# Editing a nanobody against a Pasteurella TonB domain protein

The target is a TonB C-terminal domain-containing protein from Pasteurella.

Target sequence: MKPLKLLFCLLLTSCTIKETAYSPIKDNHSPPIYSGCEQYGKEQLKRCFQTKISQHIYKYSDTLKSYASDKEEPIKITVFFNIEKTGIVKITSVKPEIMKQDIVDILKRLPPIKPAMNNNKPVTAEFRLPIRIQFSK

Starting nanobody, numbered sequentially along the chain: QVQLVESGGGLVQPGGSLRLSCAASGSSISDYDMGWYRQAPGEQRESVASMGISGGTDYADSVKGRFTISRDNAKNTVALQMNSLKPEDTAVYYCHAVLFSRGKINDYWGQGTQVTVSS

Predicted complex (target, then binder):
């Protein structure tokens, strides 16, 4: 979860630039790790994970063509999902709801993901992933 | 597409210091996550230090407190200050840039610079 806003940088000096830098802290925290992201340092792991999930959805997005408008506007989807302690992806909702089963089918092909860790113990992590798909001719 | 060239490697005694520099060209590094990796003979390449586009940093446990990554977007450079060097820090050090964009990941690597810590 994002820090509640920036309202508290006053612990010391204002946070000079690093907007919402999660800072290097919590030594024992790790985001979920998607296969192929293992080489990256911790600052890149979350971005790698989200990018890999998006890449997977784009790869199988042809099954979503039937929702494309004749106006050639992009399809906009928001996927809410968890990476469970076991590494399994569980979709909690999809907007628009009519696409939920398609997204479930696309994501069930994912291999188990190394779950997020807190103090060397796996924990469930929650995600909100907005996706925009433009079909071309 | 960014090209990366490292400099500053060399031979140093244990306890000494070196500063590695990575000059980037072809693109501004302000849009890239930057990092330093190292690889000793017979081992896998490992992340040493990384810095996200927002300035957050992370370090391998073996170098925390001794190494510092920094970037200068105006000069398009990234540096790694290495203090209190130990023989186990001996490796080829690589500058790394990665761009995460719309379901694509593009990695760029320098050619590496050798750091040898030996008495």
């Amino acid at each position: 979860m994002k820090p509640l806003k920036l309202l508290f940088c006053l612990l010391l000096t204002s946070c000079t630039i690093k907007e919402t830098a999660y800072s290097p802290i919590k030594d024992n925290h790790s985001p979920p790790i998607y296969s192929g992201c293992e080489q990256y340092g911790k600052e890149q792991l979350k971005r790698c994970f989200q990018t890999k999930i998006s890449q997977h959805i784009y790869k199988y997005s042809d099954t979503l063509k039937s929702y494309a408008s004749d106006k050639e506007e992009p399809i906009k989807i928001t996927v809410f999902f968890n990476i469970e302690k076991t590494g399994i992806v569980k979709i909690t909702s999809v907007k628009p709801e009519i696409m939920k089963q398609d997204i479930v089918d696309i994501l069930k092909r994912l291999p188990p993901i190394k779950p997020a860790m807190n103090n060397n113990k796996p924990v469930t992590a929650e995600f909100r992933l907005p996706i925009r798909i433009q079909f071309s001719k | 597409q960014v090209q990366l060239v490292e400099s500053g490697g060399g031979l140093v005694q244990p306890g000494g210091s070196l500063r590695l520099s990575c000059a980037a060209s072809g693109s501004s590094i302000s849009d890239y996550d930057m990092g330093w990796y190292r690889q000793a003979p017979g081992e896998q390449r490992e992340s040493v230090a990384s810095m996200g586009i927002s300035g957050g940093t992370d370090y391998a446990d073996s170098v925390k407190g001794r190494f510092t990554i920094s970037r200068d977007n105006a000069k398009n450079t990234v540096a790694l200050q290495m203090n209190s060097l130990k023989p186990e820090d001996t490796a080829v050090y690589y500058c790394h840039a990665v761009l995460f964009s719309r379901g694509k990941i593009n990695d760029y690597w320098g050619q590496g610079t050798q750091v040898t810590v030996s008495s």

All structures and effects on binding described here are computed predictions, not measurements.

1. What happens if the binder's serine 50 changes to threonine, glycine 56 to serine and asparagine 106 to threonine? Predicted binding is about the same, so the starting design remains the template, the best design so far and the basis for the next step. In CDR2, Ser50 only grazes the target from Gly41 to Gln44, whereas Thr50, with its extra methyl group, rests against Gln44. Position 56 still skims target Glu43, and position 106 in CDR3 has no lasting contact either way. The binder's framework Tyr37 loses its hydrogen bond to the backbone of target Gln39, which may offset the new packing.

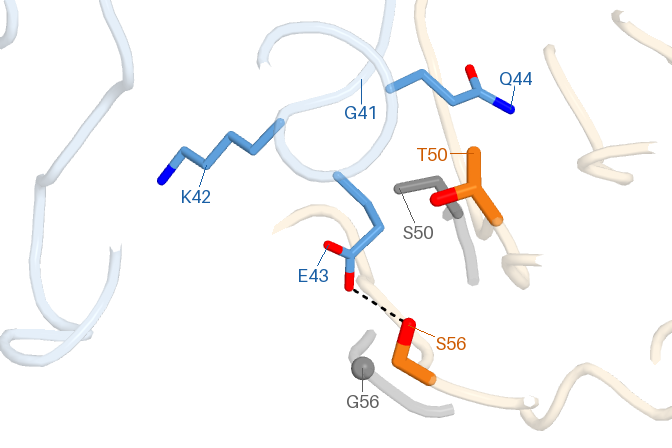
Serine 50 to threonine and glycine 56 to serine near target Gly41 to Gln44, with old side chains gray, new ones orange and target residues blue. Here and below, any dashes link polar atoms that lie close in one sampled model; the text goes by what most predictions agree on, which may be fewer bonds.

2. How does the binder fare with serine 54 to glutamate, aspartate 58 to arginine and isoleucine 105 to tyrosine? It is predicted to bind far worse, and no reliable pose emerges to show the new contacts. In the template's CDR2, Ser54 has no steady partner, but Asp58 lies against target Lys42 and hydrogen-bonds to its backbone. Arginine would put a positive charge beside that lysine. In CDR3, Ile105 fits against target Thr51 and Lys52, where a tyrosine ring may be too bulky.

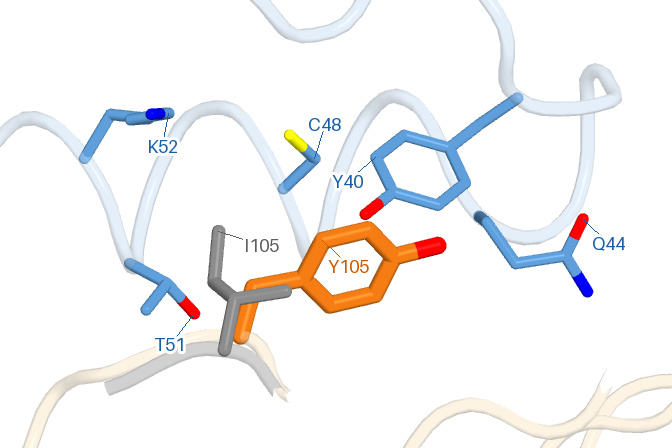
Isoleucine 105 to tyrosine, overlaid on the template's pose near target Cys48, Thr51 and Lys52.

3. What about serine 50 to arginine, glycine 55 to aspartate and phenylalanine 100 to tyrosine? These edits are expected to reduce affinity sharply, and the binder's placement becomes uncertain. Phe100 in CDR3 lies against target Gln44, Arg47 and Cys48, where an added hydroxyl might lack room or a partner. A long arginine could also crowd the space that Ser50 occupies, while Gly55 in CDR2 has no steady contact to lose.

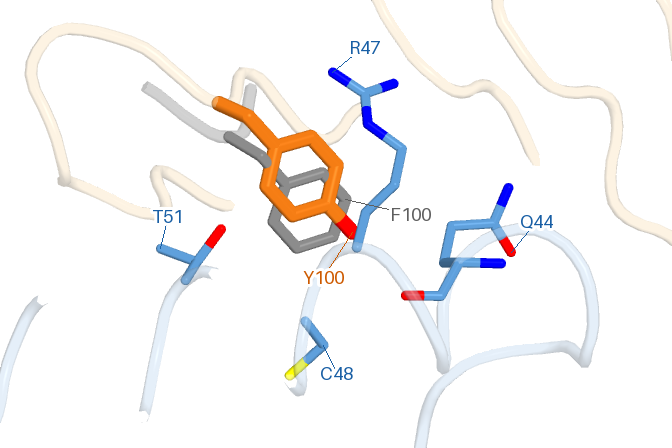
Phenylalanine 100 to tyrosine, overlaid on the template's pose near target Gln44, Arg47, Cys48 and Thr51.

4. What follows from aspartate 33 to leucine, phenylalanine 100 to leucine and glycine 103 to phenylalanine? The result is a large predicted loss, with no dependable model of the complex. Asp33 in CDR1 forms a salt bridge with target Arg47, which uncharged leucine cannot keep. The binder also gives up its ring at 100 and gains bulk at Gly103, whose backbone hydrogen-bonds to target Gln55 from CDR3. Each edit could plausibly do harm, and this step cannot separate them.

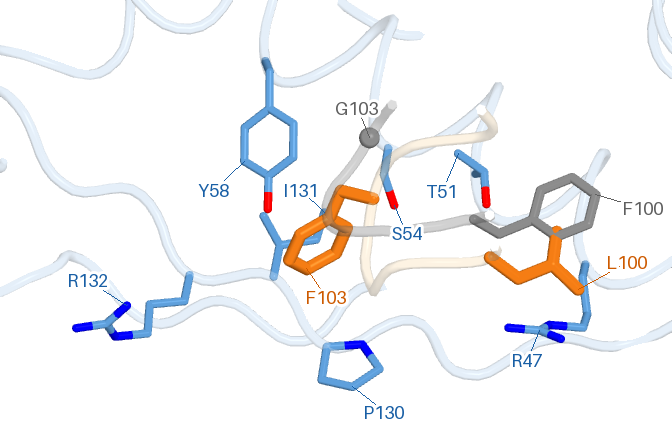
Glycine 103 to phenylalanine and phenylalanine 100 to leucine, overlaid on the template's pose near target Arg47, Thr51, Tyr58 and Arg132.

5. How does CDR2 respond to serine 50 to leucine, isoleucine 53 to asparagine and glycine 56 to leucine? The design ranks far lower and cannot be placed with confidence. The template's Ile53 leans on target Arg47, and polar asparagine would offer less hydrocarbon surface for that contact. The leucines replace small residues beside the target's polar stretch around Glu43, which may not accommodate large, oily side chains.

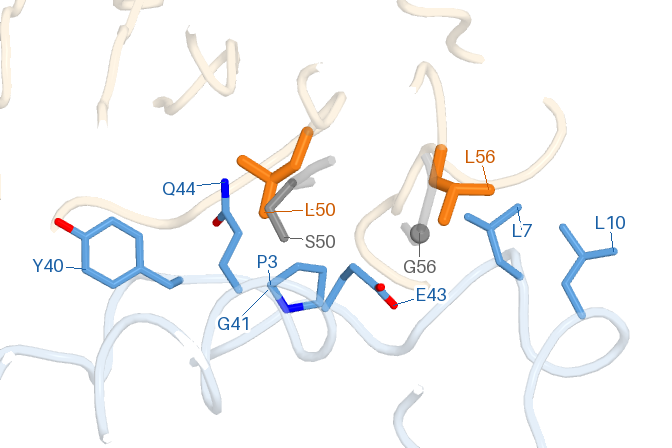
Serine 50 to leucine and glycine 56 to leucine, shown with target residues including Tyr40, Gly41, Glu43 and Gln44.

6. Where do serine 54 to aspartate, glycine 56 to serine and isoleucine 105 to serine lead? They are predicted to destabilize the complex greatly, leaving its arrangement unclear. Binder positions 54 and 56 have little contact with the target, and Ser56 is tolerated in step 1. Suspicion therefore falls on position 105, where a small polar serine probably cannot replace isoleucine's packing against target Thr51 and Lys52.

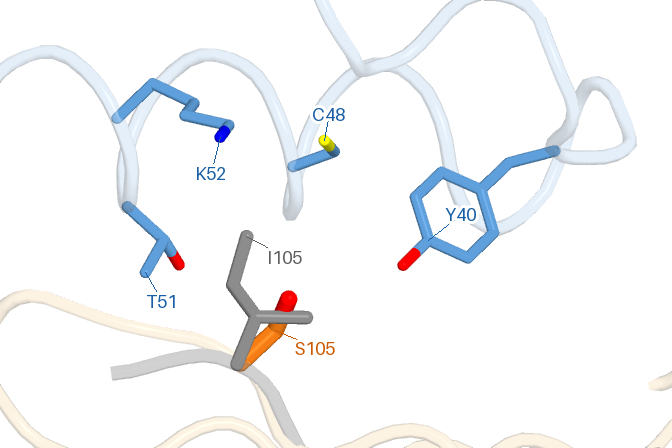
Isoleucine 105 to serine, overlaid on the template's pose near target Tyr40, Cys48, Thr51 and Lys52.

7. What if serine 54 to aspartate and glycine 56 to serine come with serine 50 to threonine instead? This design is predicted to bind better and becomes the template, carrying all three edits forward. The pose shifts, Thr50 settles against target Gln44, and the binder's Ile105 now reaches target Cys48, although Tyr37 again loses its bond to target Gln39. Neither Asp54 nor Ser56 touches the target steadily. Step 1 also has Thr50 and Ser56, so the advantage may come from adding Asp54 or keeping Asn106, though direct contacts explain neither. The gain also supports blaming Ser105 in step 6.

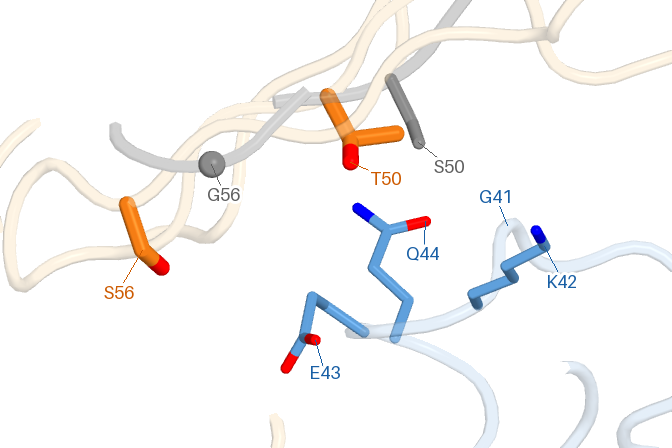
Serine 50 to threonine and glycine 56 to serine beside target Gly41, Lys42, Glu43 and Gln44.

8. What is the effect of aspartate 58 to threonine, arginine 102 to lysine and isoleucine 105 to leucine? Predicted binding is much worse, with no trustworthy pose. Threonine may not keep Asp58's hydrogen bond to the backbone of target Lys42. Leucine branches differently from Ile105 and may fit less well against target Cys48, Thr51 and Lys52. Arg102 in CDR3 only brushes target Tyr58, and lysine retains its charge, making that edit a less obvious cause.

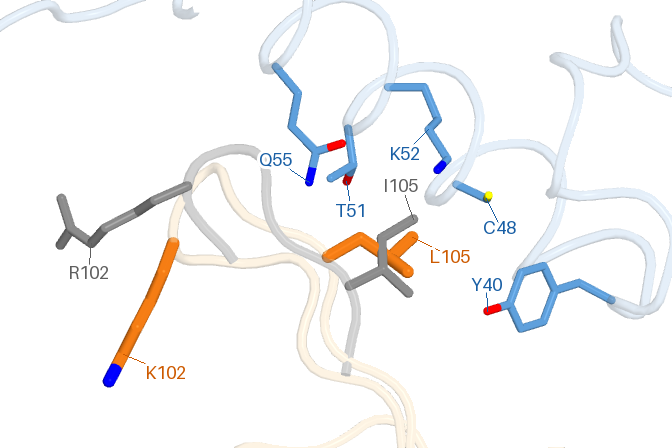
Isoleucine 105 to leucine and arginine 102 to lysine, shown with target Cys48, Thr51, Lys52 and Gln55.

9. How do threonine 50 to asparagine, valine 98 to histidine and glycine 103 to threonine play out? The variant ranks far below the template, and its binding position is unresolved. Asparagine lacks the methyl group that may help Thr50 meet target Gln44. Val98 in CDR3 sits at the edge of contact with target Tyr40 and Gln44, perhaps without room for a histidine ring. Threonine at 103 would restrict a flexible backbone and could disturb its hydrogen bond to target Gln55.

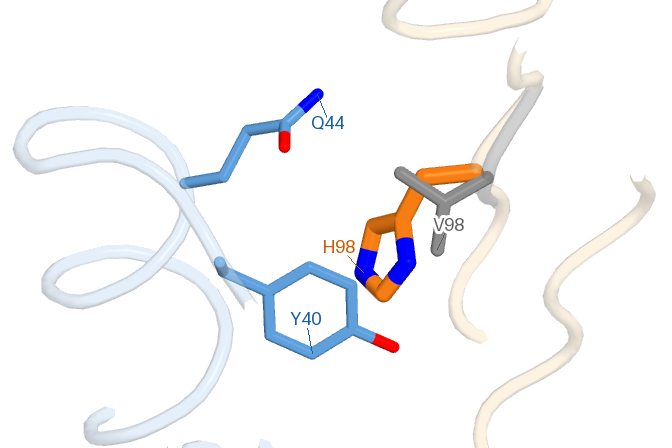
Valine 98 to histidine, overlaid on the template's pose near target Tyr40 and Gln44.

10. What comes of aspartate 58 to tyrosine, histidine 96 to isoleucine and glycine 103 to tyrosine? Affinity is expected to fall steeply, and the model offers no convincing pose. His96 in CDR3 rests against target Tyr40, a contact that isoleucine may not reproduce without a flat ring. The new tyrosines also put at risk the hydrogen bonds from Asp58 to the backbone of target Lys42 and from Gly103 to target Gln55.

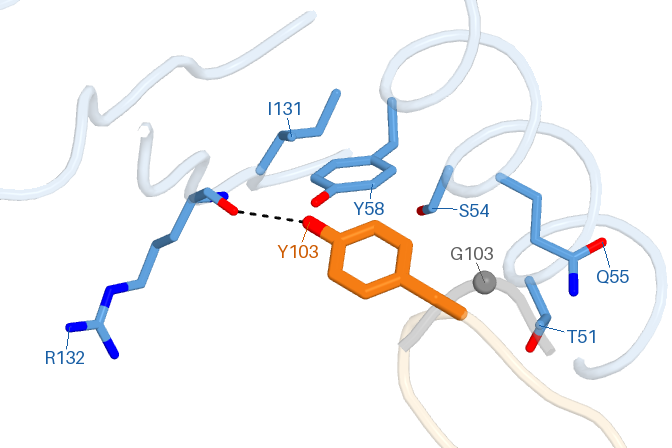
Glycine 103 to tyrosine, shown with target Thr51, Gln55, Tyr58 and Arg132.

11. What do isoleucine 53 to leucine, glycine 103 to serine and lysine 104 to arginine do? They bring a predicted gain, and all three enter the template. Leu53, like the isoleucine it replaces, just skims target Arg47. Ser103 gives up the backbone hydrogen bond to target Gln55, and the light contact of neighboring position 104 moves from target Thr51 to Gln55. As the pose shifts, the backbone of binder Ser101 takes over the bond to Gln55, Phe100 extends to target Thr51, and Asp58 meets target Glu43. Packing is lost between Asp33 and target Gln44, and between Ile105 and target Cys48. The benefit probably lies in this resettling, and no single edit can claim it.

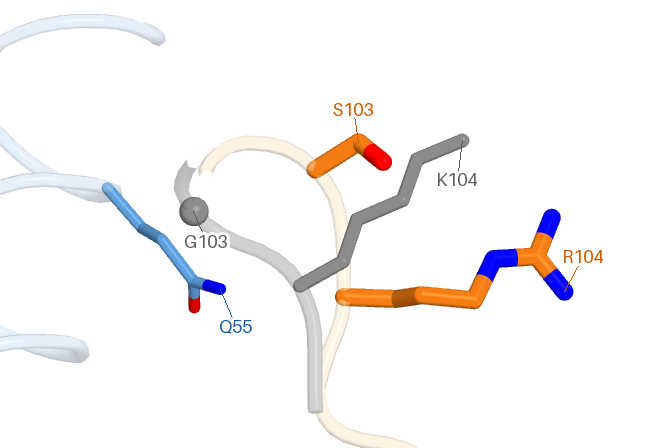
Glycine 103 to serine and lysine 104 to arginine near target Gln55, with the earlier binder overlaid on the new pose.

12. How does the template take threonine 50 to tyrosine, phenylalanine 100 to methionine and isoleucine 105 to valine? The edits are predicted to destabilize the complex severely, and no clear pose remains. The binder's Phe100 by now touches target Tyr40, Gln44, Arg47, Cys48 and Thr51, a broad surface that flexible methionine may cover poorly. Valine shortens the side chain facing target Thr51 and Lys52, while tyrosine at 50 may crowd target Gln44.

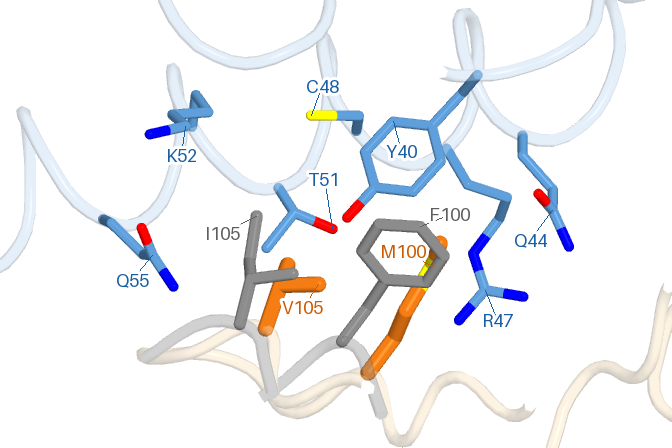
Phenylalanine 100 to methionine and isoleucine 105 to valine, overlaid on the template's pose near target Tyr40, Arg47, Cys48, Thr51 and Lys52.

13. What happens in CDR3 with serine 103 to glutamate, arginine 104 to lysine and asparagine 106 to threonine? The combination is expected to enhance affinity, and it becomes the template. Positions 103 and 104 touch target Gln55 only lightly before and after, and position 106 still has no steady partner. The contacts do not explain this gain.

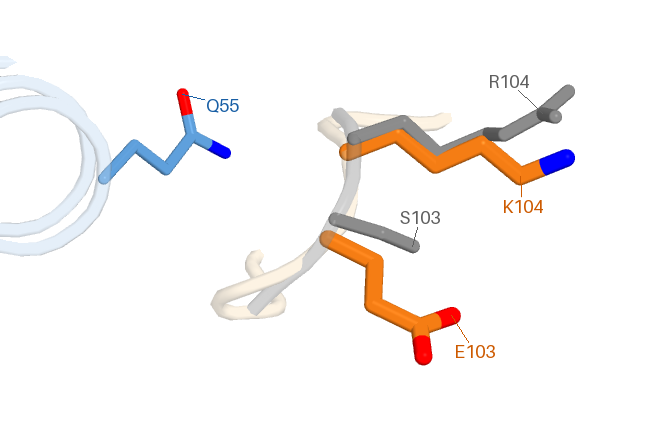
Serine 103 to glutamate and arginine 104 to lysine beside target Gln55.

14. Where does the binder stand after aspartate 33 to tyrosine, threonine 50 to histidine and aspartate 58 to glutamine? It ranks far lower, without a reliable placement. As in step 4, replacing Asp33 removes the charge that pairs with target Arg47, a plausible cause of both losses. However, the larger His50 could also disrupt packing against target Gln44, and Gln58 alters the side chain lying against target Glu43.

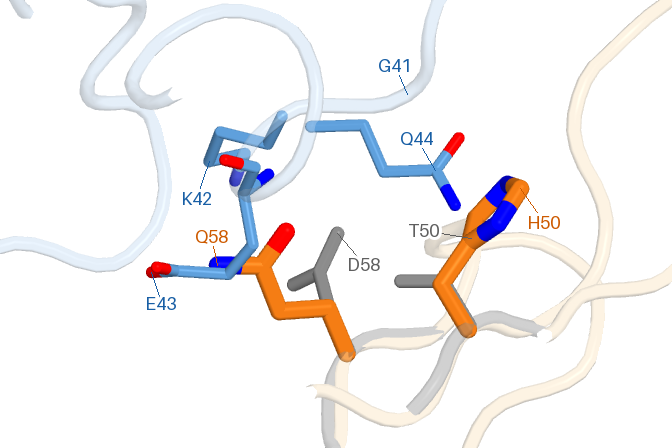
Aspartate 58 to glutamine and threonine 50 to histidine, overlaid on the template's pose near target Gly41 to Gln44.

15. What results from threonine 50 to alanine, aspartate 54 to tryptophan and phenylalanine 100 to leucine? There is a large predicted loss, and the template stands. Ala50 still meets target Gln44, and Trp54, like Asp54, makes no lasting contact. Leu100 keeps target Arg47 and Thr51 but no longer packs against Tyr40, Gln44 or Cys48. Elsewhere, binder Val98 loses its packing with target Tyr40, and binder Tyr37 its hydrogen bond to the backbone of target Gly41. The missing ring is the likeliest cause, though the other edits may contribute.

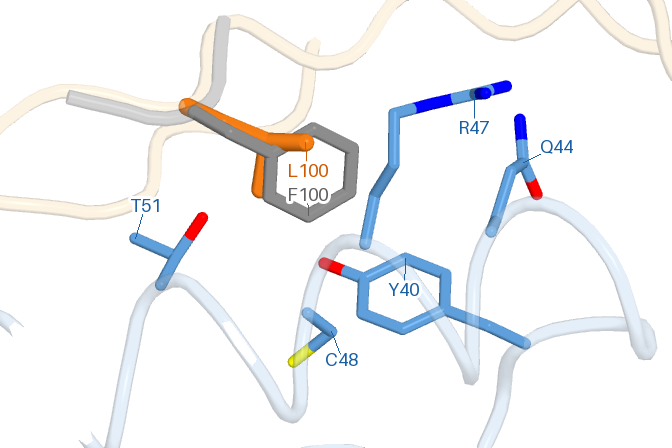
Phenylalanine 100 to leucine among target Tyr40, Gln44, Arg47, Cys48 and Thr51.

The best design is the template from step 13, which ranks far above the start and has a confidently predicted interface. It carries Thr50, Leu53, Asp54, Ser56, Glu103 and Thr106, with position 104 back to its original lysine.

Final sequence: QVQLVESGGGLVQPGGSLRLSCAASGSSISDYDMGWYRQAPGEQRESVATMGLDGSTDYADSVKGRFTISRDNAKNTVALQMNSLKPEDTAVYYCHAVLFSREKITDYWGQGTQVTVSS

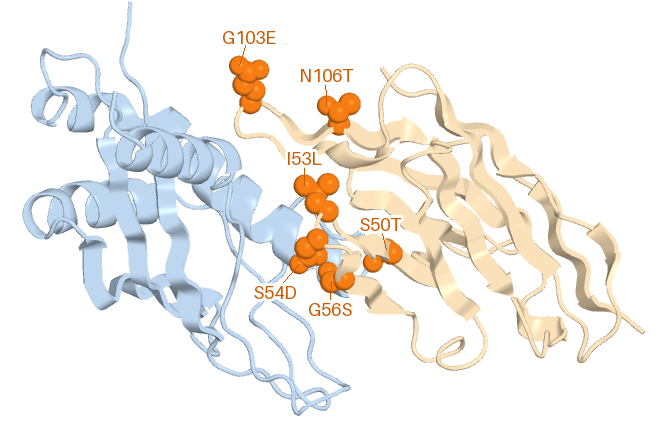
The final complex, with the target pale blue, the binder pale orange and side chains that differ from the start as orange spheres.

The predictions favor a binder that covers target Tyr40 and the helical surface from Gln44 to Tyr58, mainly with CDR3. They favor a phenylalanine ring at binder position 100 and an isoleucine at 105, the latter against target Cys48, Thr51 and Lys52. The binder's Tyr37, His96, Val98 and Asp107 surround target Tyr40, with Asp107 hydrogen-bonding to it and Tyr37 to target Gln44 and the Gly41 backbone. Farther along, the backbone of binder Ser101 bonds to target Gln55, while Arg102 lies against target Tyr58 and bonds to the backbone of target Arg132. In the other loops, the preferred binder residues are a negative Asp33 for target Arg47, a compact Thr50 against target Gln44, and Asp58 beside target Glu43.

The predictions disfavor designs that replace the binder's Phe100, Ile105, Asp33 or Asp58, put a large side chain at 50, or put an aromatic ring at 103. Because every edit is tested alongside others, these preferences are inferences. The predicted gains come from keeping the central side chains and making modest, mostly polar edits around them.